The starting design is a helical minibinder of 91 residues that lays its first two helices against a largely helical face of its target, superoxide dismutase from Anura.

Target sequence: MADLTAADIENINEIWCKIYANPEESGKTVVIRLFTTYPQTKVYFKNLKNIATLEEMQVNPGIRAHGKRVMGALNQVIQNLNDWEVVSSALTHLAQRHQDVHKVGVNNFQLLFLVILTIFKEALGADFTPEHCKSWEKLFSITYNFLDSCYTKSDS

Starting design: SSSLSPAQLEIFALFLPDDLDELGYYAEAAENGEDLSEEAAEFRRRFERYMLRSFSREEIEALIEYLEENYPDEVSPEQLEILREIAAKAQ

On the binder's first helix, Ile11, Phe12, Leu14 and Phe15 cover a target surface that includes Ala73, Ala90 and His93, while binder Asp18 and Asp19 pair with target Arg69 and Arg97. On the second helix, Phe43, Arg46, Phe47 and Tyr50 gather around target Val101. All structures here are computed models, and every outcome is predicted from them rather than measured. Each round makes substitutions in the best binder so far, called the reference.

Once p.Gly24Ser and p.Glu59Gln are introduced in round 1, the design is predicted to bind more tightly, and it becomes the reference. The positions lie in the first and third helices, and neither holds a steady target contact before or after. Binder Glu10 gains a hydrogen bond to target Gln76, but no direct contact explains the improvement.

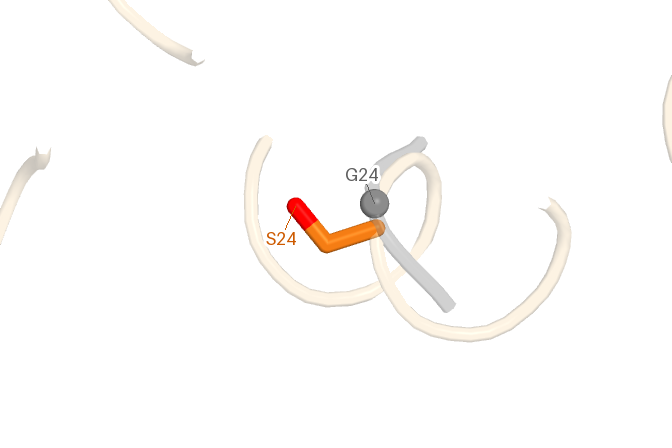
The site of p.Gly24Ser, with the old side chain gray and the new one orange; target residues, blue in other close-ups, are too distant to appear. Only one of the repeated predictions is pictured each time, with dashes for its possible hydrogen bonds; some don't hold up in repeat predictions, and the text doesn't count them.

In round 2, incorporating p.Tyr25Trp and p.Phe43Gln is expected to reduce affinity, so neither is kept. On the first helix, Trp25 still meets target Lys46 and Asn47 but loses Lys49. Binder Gln43 trades packing against target Val101 and His102 for a hydrogen bond to the Val101 backbone, perhaps poor compensation for a ring.

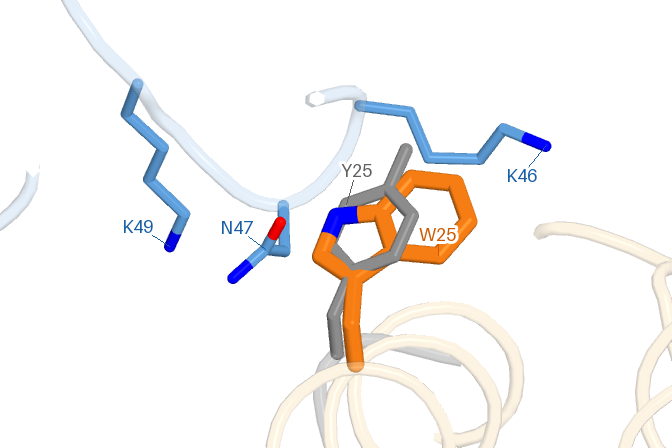
The p.Tyr25Trp substitution beside target Lys46, Asn47 and Lys49.

For round 3, consider p.Tyr25Gln, p.Phe43Tyr, p.Tyr50Gln and p.Ser54Leu. Relative to the reference, predicted affinity is greatly lowered. Both glutamines replace aromatic packing with hydrogen bonds to the target backbone, though Gln50 still touches target Val101. Binder Tyr43 loses target His102, and Leu54 only grazes the surface. The whole binder also shifts, making the cause hard to place, and the set is discarded.

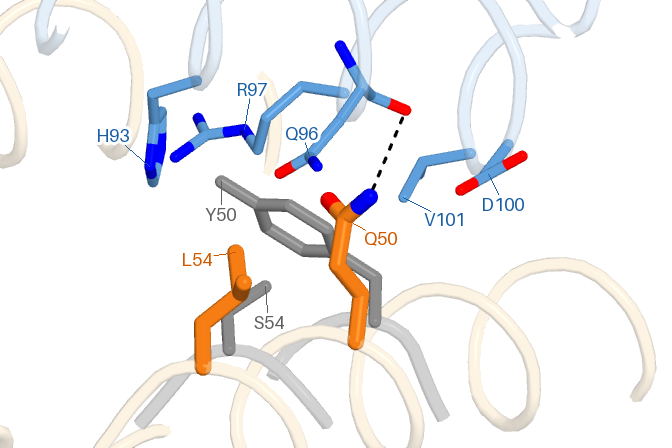
The p.Tyr50Gln and p.Ser54Leu substitutions near target His93, Gln96, Arg97 and Val101.

Once p.Arg46Val and p.Phe47Ile are introduced in round 4, modelled binding becomes much weaker, and the reference stands. Both new side chains still touch target Val101, but valine cannot reproduce the arginine's hydrogen bond to that residue's backbone. The short, branched pair may also enclose Val101 less well.

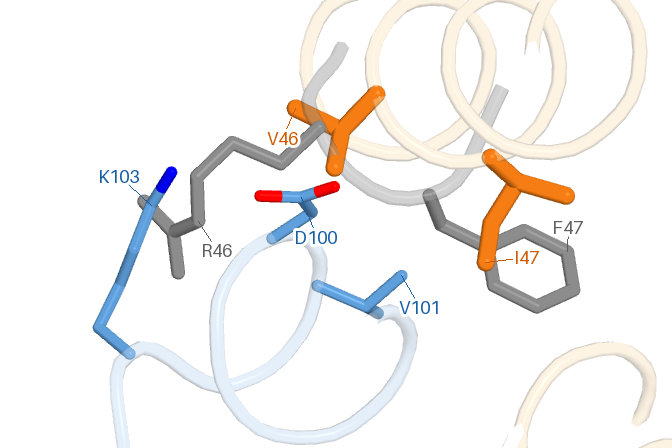
Target Asp100, Val101 and Lys103 beside p.Arg46Val and p.Phe47Ile.

Incorporating p.Tyr50Gly and p.Arg53Glu in round 5 is predicted to reduce affinity sharply. Glycine gives up the tyrosine's hydrogen bond to target His93 and its packing against Gln96, Arg97 and Val101, and it may loosen the second helix. The charge reversal a turn later removes a salt bridge to target Asp100. Either loss could be costly, and both substitutions are dropped.

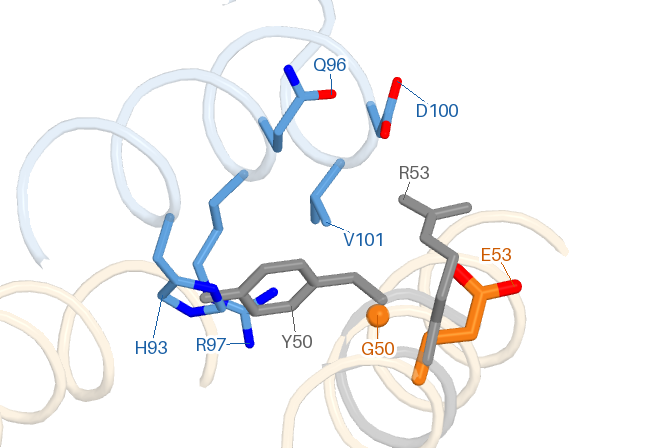
The p.Tyr50Gly and p.Arg53Glu substitutions opposite target His93, Arg97, Asp100 and Val101.

In round 6, consider p.Leu14Phe and p.Arg46Lys. Computed affinity falls far below that of the reference, which is retained. Binder Phe14 keeps target Arg69 and Ala73 but loses Gly72, and binder Phe15 and Asp18 stop packing against that arginine. Binder Lys46 loses its hold on target Val101 while staying near the like charge of Lys103. The two effects cannot be separated.

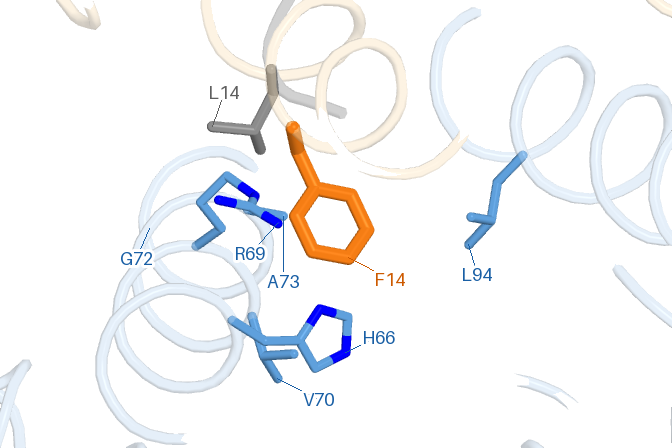
The p.Leu14Phe substitution among target His66, Arg69, Gly72 and Ala73.

Once p.Glu10Tyr and p.Leu14Trp are introduced in round 7, the design becomes a much weaker binder in the prediction and is set aside. Binder Tyr10 rests against target Gly72 and Gln76 without the glutamate's hydrogen bond. Binder Trp14 keeps the leucine's partners and adds target Val70. Two bulky rings a turn apart may crowd this stretch, despite the added contacts.

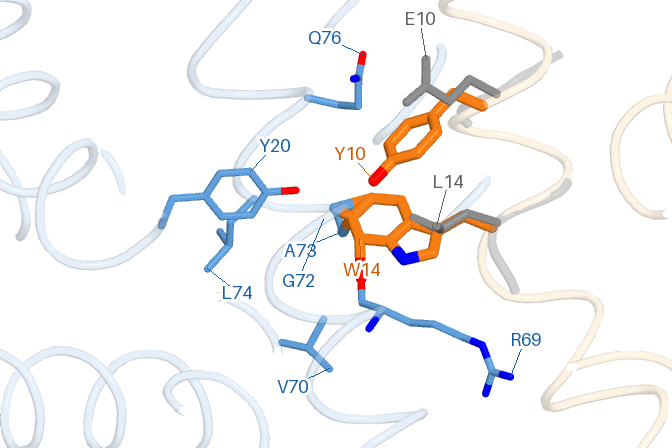
The p.Leu14Trp and p.Glu10Tyr substitutions along target Arg69, Val70, Gly72, Ala73 and Gln76.

Incorporating p.Leu14Trp and p.Glu22Val in round 8 is expected to boost affinity, and this design becomes the reference. With Glu10 retained, binder Trp14 sits differently, against target Lys68, Arg69 and Gly72. Binder Asp21 and Glu74 gain salt bridges to target Arg69 and Lys68, respectively. On the first helix, Val22 only brushes the target, as the glutamate did. The contrast with round 7 suggests that the tryptophan's companions matter.

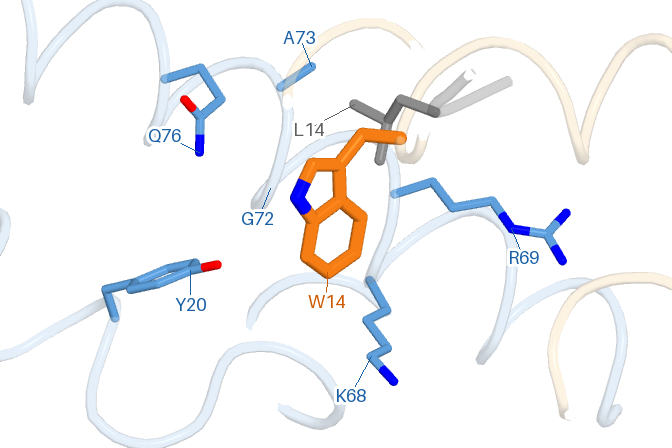
The p.Leu14Trp substitution beside target Lys68, Arg69 and Gly72.

For round 9, consider p.Asp21Ala and p.Phe43Asp. Relative to the new reference, modelled affinity is greatly lowered, and the pair is rejected. Alanine removes the recently gained salt bridge to target Arg69, while binder Asp43 loses touch with target Val101 and His102. A short, charged side chain is probably ill suited to covering a valine, though either substitution could contribute.

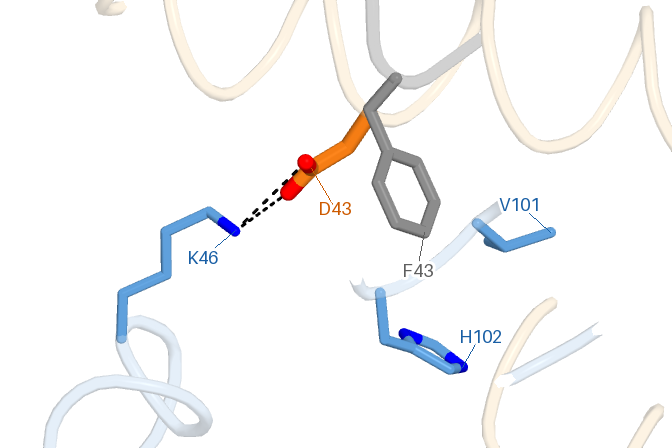
The p.Phe43Asp substitution with target Lys46, Val101 and His102.

Once p.Phe47Met and p.Ser54Lys are introduced in round 10, predicted binding becomes far weaker, so the reference is unchanged. On the second helix, Lys54 gains a hydrogen bond to target Gln96, but the flexible Met47 scarcely reaches target Val101. Binder Asp21 also loses its salt bridge. These losses plausibly outweigh the new polar contact.

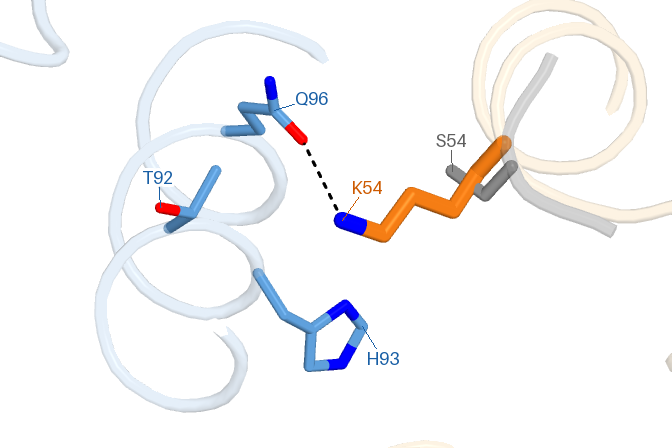
The p.Ser54Lys substitution near target Thr92, His93 and Gln96.

Incorporating p.Phe15Glu, p.Pro17Leu, p.Tyr25Phe and p.Ser37Ala in round 11 is predicted to leave affinity about the same, and the set is not adopted. Binder Glu15 exchanges broad hydrophobic packing for a salt bridge to target Arg97, possibly an even trade. Leu17, on the first helix, meets target Arg69 as proline did. Binder Phe25 lies along target Lys46, Asn47 and Lys49, while Ala37 on the second helix makes no lasting contact.

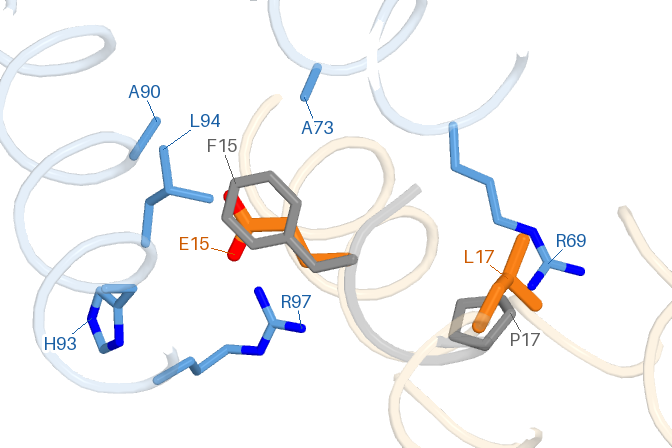
The p.Phe15Glu and p.Pro17Leu substitutions with target Arg69, His93, Leu94 and Arg97.

In round 12, consider p.Asp18Pro, p.Glu28Asp, p.Phe47Leu and p.Ser54Asn. Expected affinity is lowered, and the reference stays. Binder Pro18 touches target Arg69 but forfeits the salt bridge to it and the hydrogen bond to His66. The shorter Asp28 on the first helix no longer pairs with target Lys49. Binder Leu47 keeps target Val101 and binder Asn54 engages target His93 and Gln96, apparently without offsetting the losses.

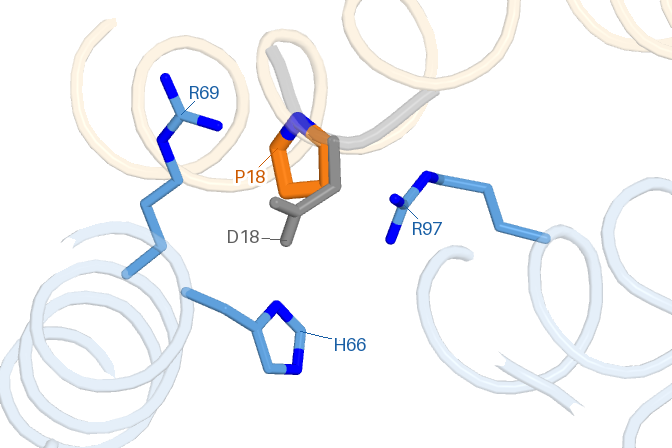
The p.Asp18Pro substitution among target His66, Arg69 and Arg97.

Once p.Trp14Leu, p.Phe15Glu, p.Val22Ile and p.Tyr25Phe are introduced in round 13, computed binding is neither appreciably tighter nor weaker, and the reference holds. Binder Leu14 returns to target Ala73 and leaves Lys68, while binder Ile22 settles against target Asn47. Binder Phe25 preserves the tyrosine's packing, and Glu15 again pairs with target Arg97, consistent with the trade inferred in round 11.

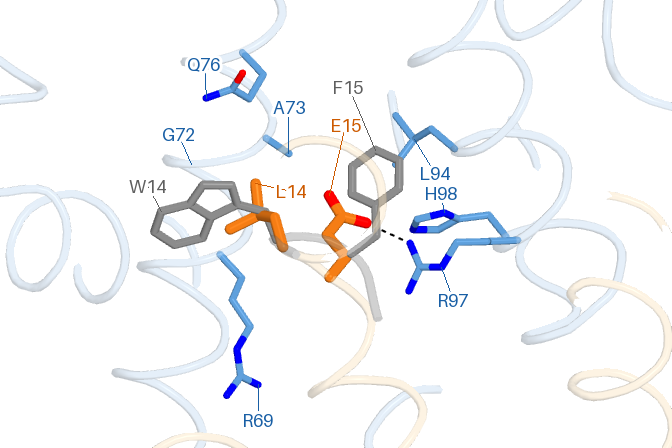
The p.Phe15Glu and p.Trp14Leu substitutions facing target Arg69, Gly72, Ala73 and Arg97.

Incorporating p.Gln8Leu, p.Trp14Leu, p.Pro17Leu and p.Glu42Ala in round 14 is predicted to boost affinity, and all four are carried forward. Early in the first helix, Gln8 only skimmed target Ser89, whereas leucine lies against Val86, Ser89 and Ala90. Binder Leu14 and Leu17 both meet target Arg69, and Ala42 on the second helix has no steady partner. Covering the largely nonpolar patch with Leu8 is an attractive explanation, but no variant isolates it.

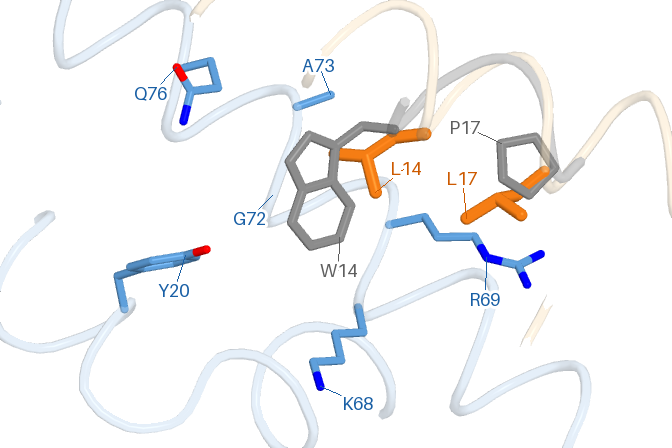
The p.Trp14Leu and p.Pro17Leu substitutions beside target Lys68, Arg69, Gly72 and Ala73.

For round 15, consider p.Leu8Arg and p.Arg46Asn. Predicted affinity is about level with that of the reference, which is kept. Binder Arg8 still lies against target Val86 and Ser89, adding a hydrogen bond to the serine and a salt bridge to target Glu85. Binder Asn46 loses the arginine's hydrogen bonds to the target backbone, but also its like-charge approach to target Lys103. Gains and losses may cancel.

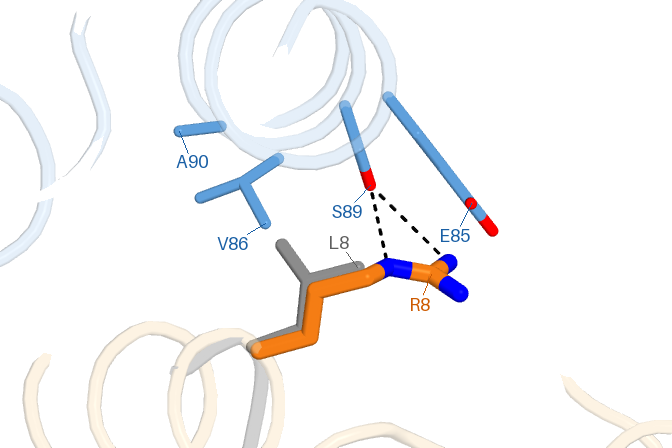
The p.Leu8Arg substitution with target Glu85, Val86, Ser89 and Ala90.

The best design overall comes from round 14 and is predicted to bind far better than the start. It carries p.Gln8Leu, p.Pro17Leu, p.Glu22Val, p.Gly24Ser, p.Glu42Ala and p.Glu59Gln, with position 14 back at leucine.

Final design: SSSLSPALLEIFALFLLDDLDVLSYYAEAAENGEDLSEEAAAFRRRFERYMLRSFSREQIEALIEYLEENYPDEVSPEQLEILREIAAKAQ

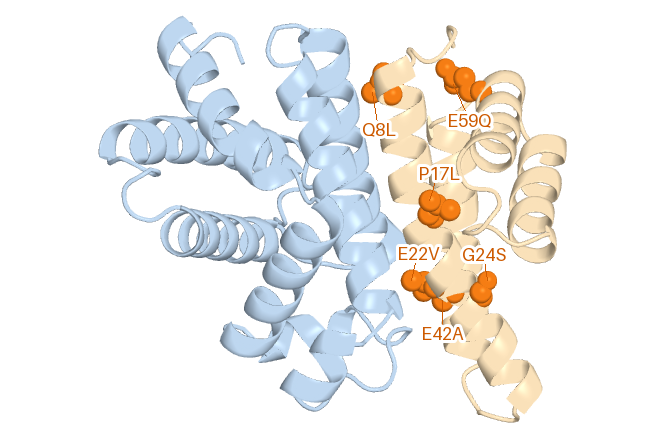
The final complex, with the target pale blue, the binder pale orange and side chains that differ from the start as orange spheres.

Because substitutions always came in groups, the preferences of single positions remain inferences. The predictions most consistently favor binder Phe43, Phe47 and Tyr50 as an aromatic cluster around target Val101. They also favor complementary charges: binder Asp18 and Asp21 toward target Arg69, binder Asp19 toward target Arg97, and binder Arg53 toward target Asp100.

Along the binder's first helix, the favored design places leucine at positions 8 and 14, flanking the never-varied Ile11 and Phe12. There is some latitude here, since arginine at 8, tryptophan at 14, glutamate instead of phenylalanine at 15, and phenylalanine instead of tyrosine at 25 each appear tolerable in suitable company. The predictions argue against replacing the rings around target Val101, even with other hydrophobic residues, against pairing bulky aromatics at binder positions 10 and 14, and against removing the charged partners of target Arg69 and Asp100.